# Side-chain swaps in a minibinder against gamma-crystallin M3-like

Target, gamma-crystallin M3-like: MMGKIIFYEDKNFQGRSYECMSDCSDMSSHFNRCQSCRVESGCFMVYERPNFMGNQYFMRRGEYPDYMRMQSMGMMFDNIRSCRMIPMHRGQFRMKIYERENFGGQSMELMDDCDSIMDRHRMSDCQSCNVMDGHWLMYEQPHFRGRMMYMRPGEHRSFRDQGFSNTRFMSMRRIMDSCN

Starting binder: MKYELVEVDEKEAEKIAKFFTKNQEKYKDKFELFDEVSGYRKYRIDYKDLLVLLVIDSKGNLYLNRAFRRKKKR

Co-folded model of the target and the binder:
């Protein structure tokens, strides 16, 4: 399934626009600032800084007409500088989480959403993970609360990101959204 | 509009969480659903100068997600 997001320089889908059907590492090549966007199909992760850095927010299909609307839905940054298209995943979801950075400490394999790693697995936090299958969202607090981070397939030895302060996660879920 | 959102400190967050847990029925008609994740419903509510993000599970337990105070931008 191919995703499509349209970014607009002005509020309410006005001004110069940029249509993206994959990843964009730096929005500044298209306009000075995105002030509205529309996810027409698929799902996207939007990022505060270029090159998929900083705070980030998961966007489903829908309209995002200004930053006040985006902030009221939990996107606590007012500048979108990069984005990733989240591919639809078929089949099994599998991720191994680790208590400490670089795959250290207690570990656990997950094949399903986990609303609290402490309650479900007696694990106090997650500071690294290996995503073997699927695409996942990680949350800094139990019950899918707090800031989120998108984890693509592969090894994530540290969650430290330039400009992103959270390096610990307590809940996570599979990205199974049909991304309508 | 020129304002910034400043996240409340831990003490204020605890008070807000207790307030909405206790007063859930009174304010439920003002909760705006904006997301649902794994059976958890995510809501927003404006309350005084606060933007409050809440999560309610399938059993009706309410958790404070995050809360912010609106302050005039300089």
């Amino acid at each position: 399934m191919m995703g499509k997001i349209i970014f607009y320089e002005d509020k309410n889908f006005q001004g110069r626009s940029y249509e993206c059907m994959s990843d964009c590492s730096d929005m500044s090549s298209h306009f000075n600032r995105c002030q509205s966007c529309r996810v027409e199909s698929g799902c996207f992760m939007v990022y505060e800084r270029p090159n998929f850095m900083g705070n980030q927010y998961f966007m489903r299909r829908g309209e995002y007409p200004d930053y006040m609307r985006m902030q009221s839905m939990g996107m606590m940054f007012d500048n979108i500088r990069s984005c990733r298209m989240i591919p639809m995943h078929r089949g099994q979801f599998r991720m191994k989480i680790y208590e400490r950075e670089n795959f250290g400490g207690q570990s656990m394999e997950l094949m399903d959403d986990c609303d609290s790693i402490m309650d479900r697995h007696r694990m106090s936090d997650c500071q690294s993970c290996n995503v073997m299958d699927g695409h996942w969202l990680m949350y800094e607090q139990p019950h899918f609360r707090g800031r989120m981070m998108y984890m693509r397939p592969g090894e994530h030895r540290s969650f430290r990101d330039q400009g992103f302060s959270n390096t610990r996660f307590m809940s996570m879920r599979r990205i199974m959204d049909s991304c309508n | 509009m020129k304002y910034e959102l400043v996240e409340v400190d831990e003490k204020e967050a605890e008070k807000i969480a207790k307030f909405f847990t206790k007063n859930q029925e009174k304010y439920k008609d003002k909760f705006e659903l904006f997301d649902e994740v794994s059976g958890y419903r995510k809501y927003r509510i404006d309350y005084k100068d606060l933007l409050v993000l809440l999560v309610i599970d399938s059993k009706g337990n309410l958790y404070l997600n995050r809360a912010f105070r609106r302050k005039k931008k300089r």

All structures and binding effects here are computed predictions, not measurements.

## Trial 1: E36K+L64Q+F68Y

Binder E36 grazes target R60, L64 makes a backbone hydrogen bond to target R145, and F68 rests on target M76. Is E36K+L64Q+F68Y predicted to favour or disfavour binding?

Prediction: It strongly disfavours binding, so the starting binder remains the working design. No reliable bound arrangement emerges, and no single swap can be blamed.

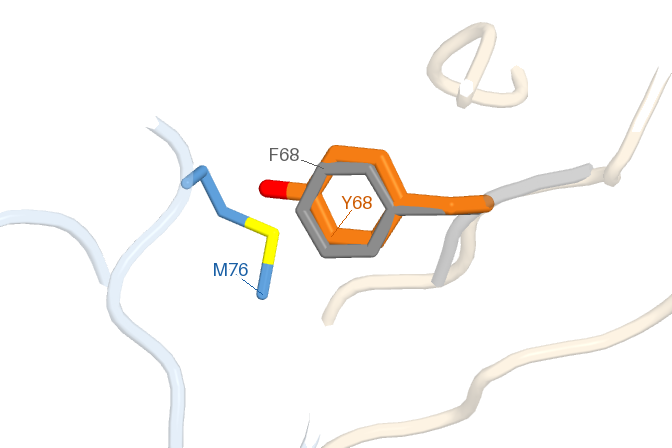
F68Y overlaid on the starting pose beside target M76, with the old side chain gray, the new one orange and the target blue. Each close-up shows one of several predicted models, with close polar atoms joined by dashes; a bond that most other predictions lack is treated as absent in the text.

## Trial 2: N65S

Binder N65, on strand 5, lies against target R145 and hydrogen-bonds to the backbone of target G146. Briefly, what is N65S expected to do to binding?

Prediction: It has little effect and is not kept. Serine makes the same contacts, so another small polar residue seems adequate here.

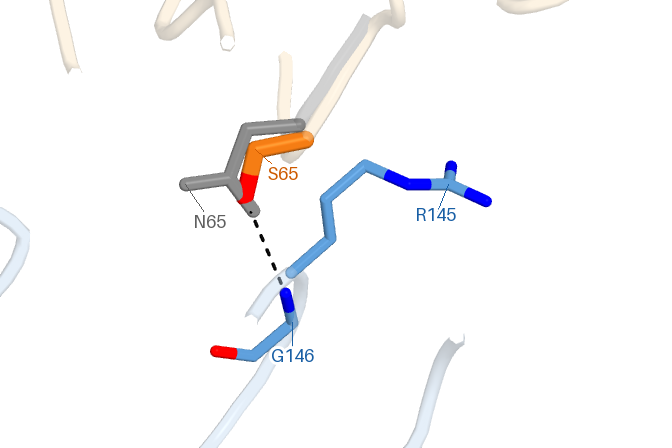
N65S with target R145 and G146.

## Trial 3: R44D

Binder R44, on strand 3, touches target S72 and hydrogen-bonds to its backbone. Is the binder predicted to bind better with R44D?

Prediction: Yes, better, and R44D enters the working design. Aspartate touches target S72 without the hydrogen bond. Elsewhere, target R173 gains a salt bridge with binder D35 and a backbone hydrogen bond from E36, though it also nears the positive K42. The shorter side chain may let the sheet settle more favourably.

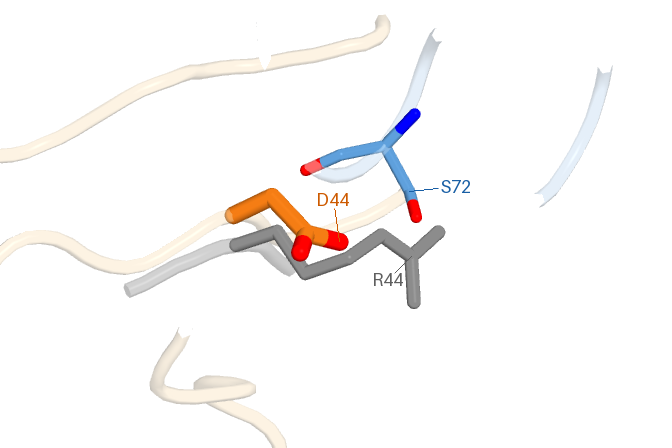
R44D with target S72.

## Trial 4: Y3H+F34H+K42I

Binder Y3 hydrogen-bonds to target Q71, F34 leans on target M73, and K42 touches target F144 and hydrogen-bonds to its backbone. Suppose Y3H+F34H+K42I were present. Would the modelled binder be a poorer one?

Prediction: Yes, a poorer one, and the swaps are dropped. H34 keeps target M73 and adds a hydrogen bond to the target S72 backbone, but H3 loses steady contact and I42 only brushes target F144. These losses plausibly outweigh the gain.

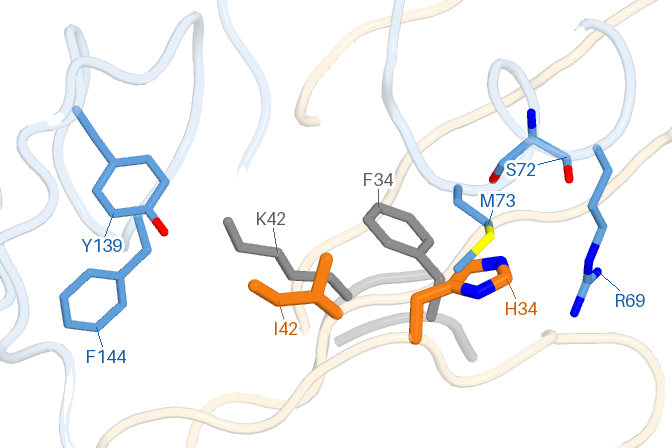
F34H+K42I with target R69, S72, M73, Y139 and F144.

## Trial 5: N65K

Binder N65 sits against the target loop at R145 and G146. Does N65K favour or disfavour computed binding?

Prediction: It heavily disfavours binding and is discarded. The complex has no dependable geometry, perhaps because lysine is too long for the site and brings positive charge beside target R145.

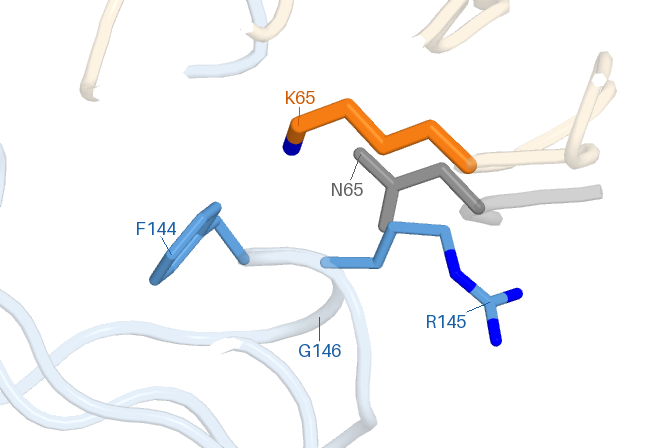
N65K with target F144, R145 and G146.

## Trial 6: Y40L

Binder Y40, on strand 3, nestles against target D115, H143 and F144 and hydrogen-bonds to D115. In brief, how does Y40L affect predicted binding?

Prediction: It greatly impairs binding, so Y40 stays. Leucine retains target H143 and F144 but loses D115 altogether, suggesting that tyrosine's reach and hydroxyl matter.

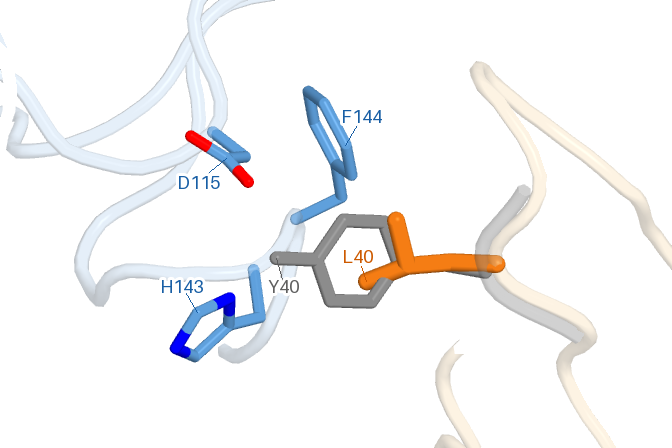
Y40L with target D115, H143 and F144.

## Trial 7: M1P+F34R

Binder M1 has no lasting target contact, while F34, on strand 2, rests on target M73. Is binding expected to be better with M1P+F34R?

Prediction: Yes, better, and both swaps join the working design. P1 makes no steady contact, while R34 touches target S72 and M73, near the like-charged R69. Binder D44 gains a hydrogen bond to target S72, and the interactions with target R173 gained in trial 3 disappear. These mixed changes do not clearly explain the gain, and neither swap can take sole credit.

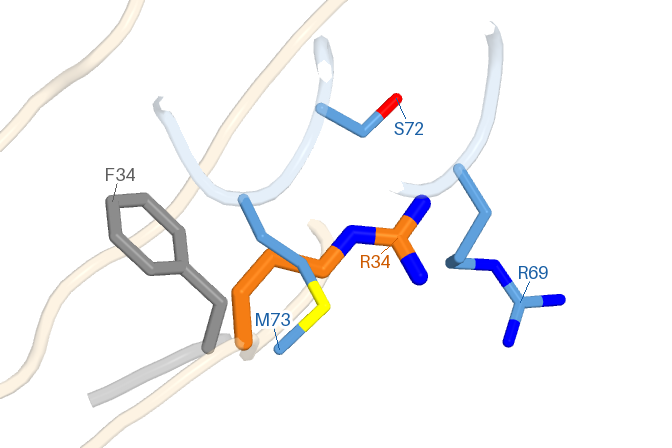
F34R with target R69, S72 and M73.

## Trial 8: Y40L

Binder Y40 now hydrogen-bonds to both target D115 and H143, and still touches F144. Suppose Y40L were made in this setting. Would predicted binding be poorer?

Prediction: Yes, far poorer, and the swap is rejected again. Leucine touches target H143 and F144 but supplies neither hydrogen bond. Nonpolar contact alone appears insufficient.

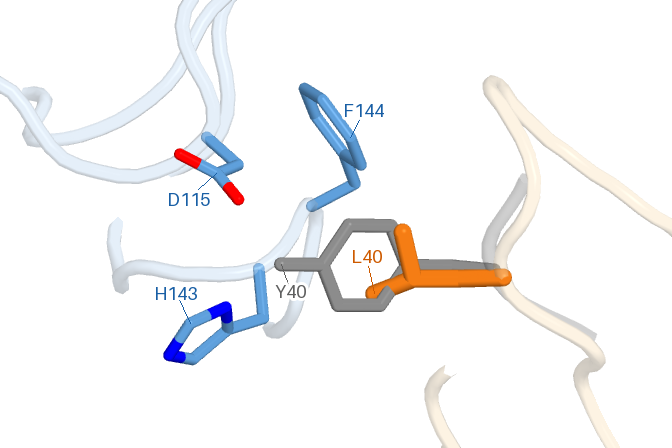
Y40L beside target D115, H143 and F144.

## Trial 9: R34F+L53N

Binder R34 contacts target S72 and M73, and L53, on strand 4, also meets target S72. Is R34F+L53N predicted to favour or disfavour binding?

Prediction: It strongly disfavours binding, and the working design stands. The binder finds no convincing placement. Since earlier designs accommodate F34, the polar swap at 53 is the likelier cause.

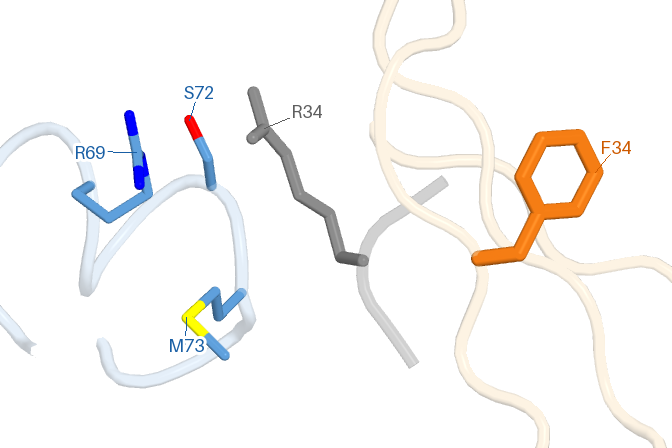
R34F overlaid on the working design's pose, with target R69, S72 and M73.

## Trial 10: K42H

Binder K42, on strand 3, lies along target F144 and hydrogen-bonds to its backbone. Briefly, what does K42H do to modelled binding?

Prediction: It impairs binding and is not kept. Histidine touches target F144 without the hydrogen bond, and binder D44 loses its bond to target S72. Lysine's long, flexible chain probably delivers a donor where histidine cannot.

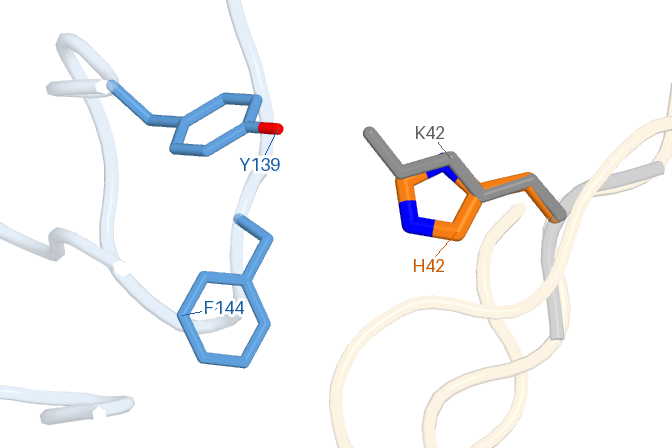
K42H with target Y139 and F144.

## Trial 11: L53Q

Binder L53 presses against target S72. Is the binder predicted to bind better with L53Q?

Prediction: No, much worse, so L53 stays. No trustworthy complex emerges. Together with trial 9, this suggests that a polar amide cannot replace leucine's hydrophobic packing, whether against the target or within the binder.

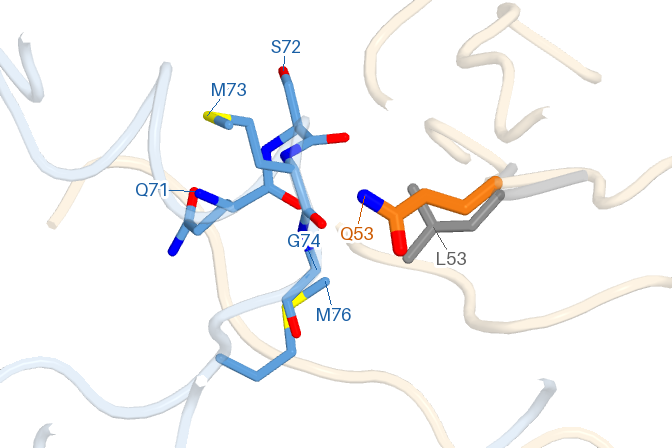
L53Q overlaid on the working design's pose, with target Q71, S72, M73, G74 and M76.

## Trial 12: R34T+V37E+Y40S

Binder R34 touches target S72 and M73, V37 touches target F144 and R173, and Y40 hydrogen-bonds to target D115 and H143. Suppose R34T+V37E+Y40S were present. Would the modelled binder be a poorer one?

Prediction: Yes, a far poorer one, and no swap is kept. T34 retains target M73, and E37 gains a hydrogen bond to target Y139 and a salt bridge with R173. S40, however, scarcely reaches target F144. Losing tyrosine may dominate, in line with both Y40L trials.

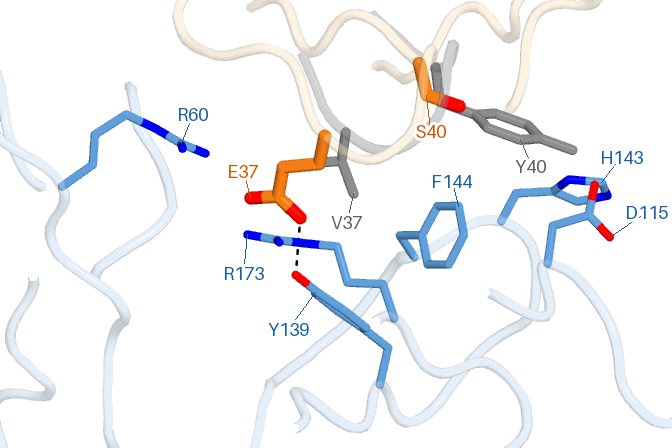
V37E+Y40S with target R60, D115, Y139, H143, F144 and R173.

## Trial 13: Y40K+Y63P+L64F

Binder Y40 engages target D115, H143 and F144, Y63 lies against target H143 and R145, and L64 makes a backbone hydrogen bond to target R145. Does Y40K+Y63P+L64F favour or disfavour computed binding?

Prediction: It sharply disfavours binding and is set aside. The bound position becomes uncertain. Removing Y40 and putting proline, which lacks a backbone NH, into strand 5 are both plausible causes.

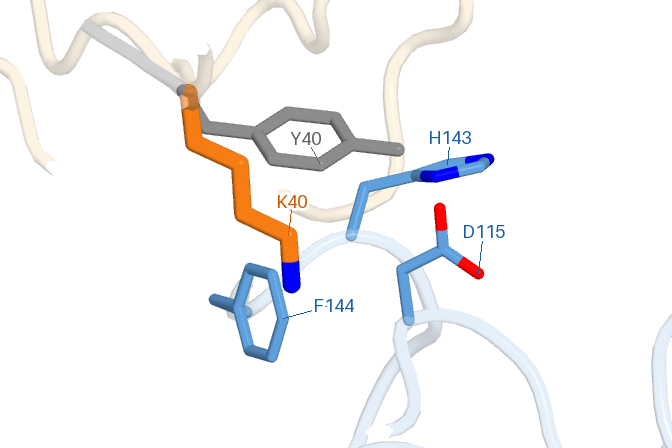
Y40K overlaid on the working design's pose, with target D115, H143 and F144.

## Trial 14: F68I

Binder F68, on strand 5, rests on target M76. In short, what is the expected effect of F68I on binding?

Prediction: It severely impairs binding, so F68 stays. Isoleucine still meets target M76, but binder R66 leaves target G146 and R147 for M76, among other shifts. A smaller, branched side chain may seat the sheet differently from the flat ring.

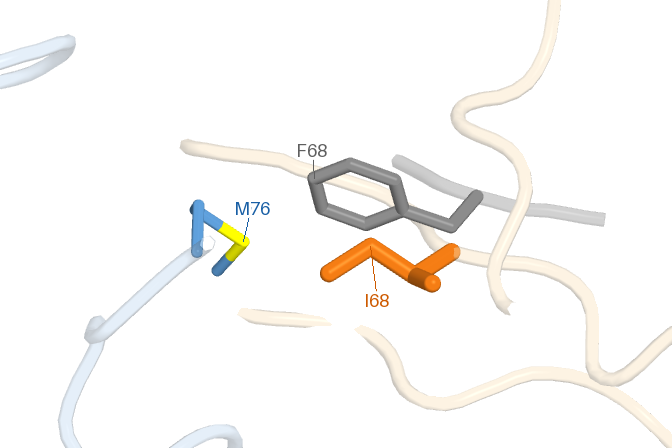
F68I with target M76.

## Trial 15: N65W

Binder N65 touches target R145 and hydrogen-bonds to the target G146 backbone. Is predicted binding better with N65W?

Prediction: No, far worse, and N65 remains. Tryptophan spreads across target M73, G74, R145 and G146, but the hydrogen bond is gone and binder R34, L51 and R66 lose contacts. Its bulk probably pushes the surfaces apart.

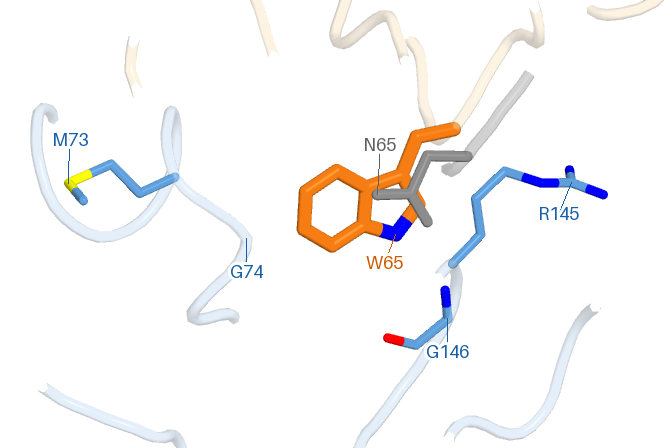
N65W with target M73, G74, R145 and G146.

## Trial 16: K42H+N65S

Binder K42 and N65 hydrogen-bond to the target backbone at F144 and G146, respectively. Suppose K42H+N65S were present. Would computed binding be poorer?

Prediction: Yes, much poorer, and the pair is dropped. S65 preserves asparagine's contacts, while H42 and D44 lack their hydrogen bonds, as in trial 10. The penalty exceeds that of K42H alone, which the contacts do not explain. N65S may be harmless only in some settings.

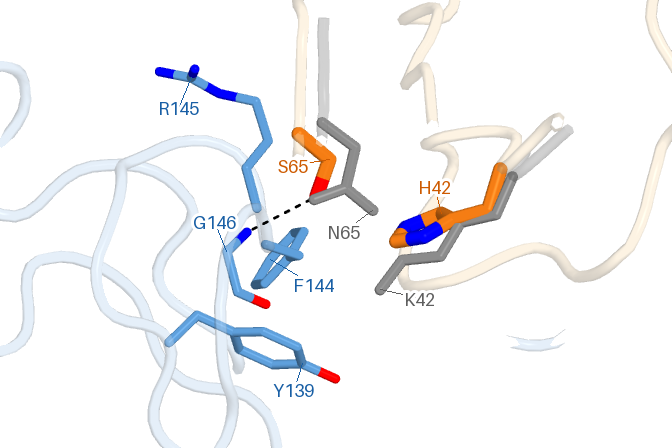
K42H+N65S with target Y139, F144, R145 and G146.

## Trial 17: K42H+L53N

Binder K42 bonds to the target F144 backbone, and L53 touches target S72. Is K42H+L53N expected to favour or disfavour binding?

Prediction: It strongly disfavours binding, leaving the working design unchanged. Both new residues only skim those partners, and binder R34 and D44 also stop packing against target S72. Two separate patches seem to loosen at once.

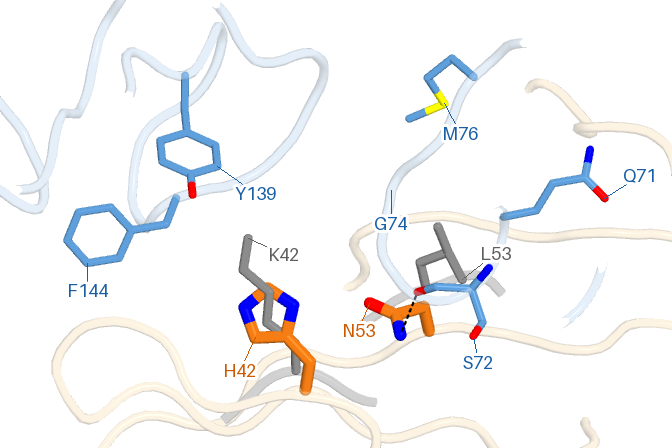
K42H+L53N with target Q71, S72, G74, M76, Y139 and F144.

## Trial 18: R34F+D44S+K73R

Binder R34 touches target S72 and M73 near the positive R69, D44 hydrogen-bonds to target S72, and binder K73, in the tail, has no steady partner. Is the binder predicted to bind better with R34F+D44S+K73R?

Prediction: Yes, better, and all three swaps are kept. F34 covers target M73 and G74, S44 hydrogen-bonds to the target S72 backbone, and binder R73 forms a salt bridge with target D78. Binder E32 and D35 regain salt bridges with target R69 and R173, respectively. Better charge pairing may explain the gain, though no swap is isolated.

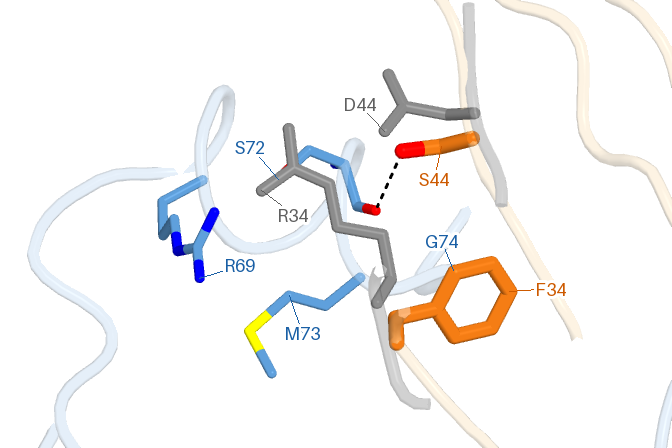
R34F+D44S with target R69, S72, M73 and G74.

## The design with M1P+R44S+K73R

The trial 18 design is the best overall and is predicted to bind far better than the start. With position 34 back to phenylalanine, its net swaps are M1P+R44S+K73R.

Final binder: PKYELVEVDEKEAEKIAKFFTKNQEKYKDKFELFDEVSGYRKYSIDYKDLLVLLVIDSKGNLYLNRAFRRKKRR

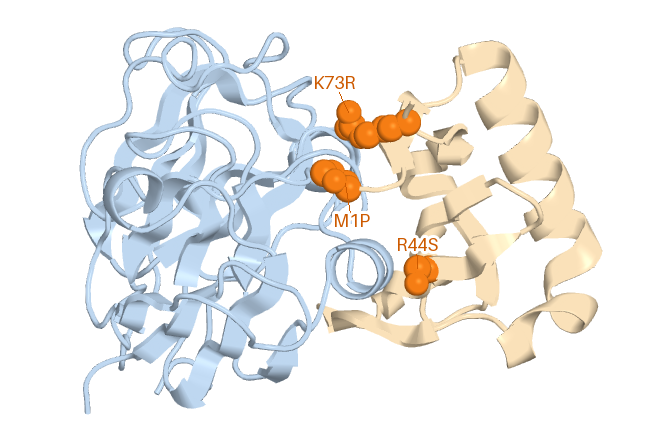
The whole final complex, with the target pale blue, the binder pale orange and the side chains that differ from the start as orange spheres.

## What this target wants from a binder

The predictions favour a sheet that spans two target patches. At the first, the H143 to R147 loop and nearby D115, they favour tyrosine at binder position 40 for both packing and hydrogen bonding, lysine at 42 to reach the target backbone, and a small polar residue at 65, most safely asparagine. Binder V37, Y63 and the L64 backbone also contact this loop, though none is changed alone.

At the second patch, target M68 to M76, they favour hydrophobic leucine at binder position 53, phenylalanine at 68 and a short polar residue at 44. Position 34 accommodates phenylalanine or arginine. Around the edges, the best design pairs binder E32 with target R69, binder D35 with target R60 and R173, and binder R73 with target D78.

The predictions disfavour giving up the hydrogen bonds of binder Y40 or K42, polar amides at 53, long or bulky residues at 65, and isoleucine at 68. An added contact or salt bridge is not enough by itself to raise predicted binding when one of these anchors is lost.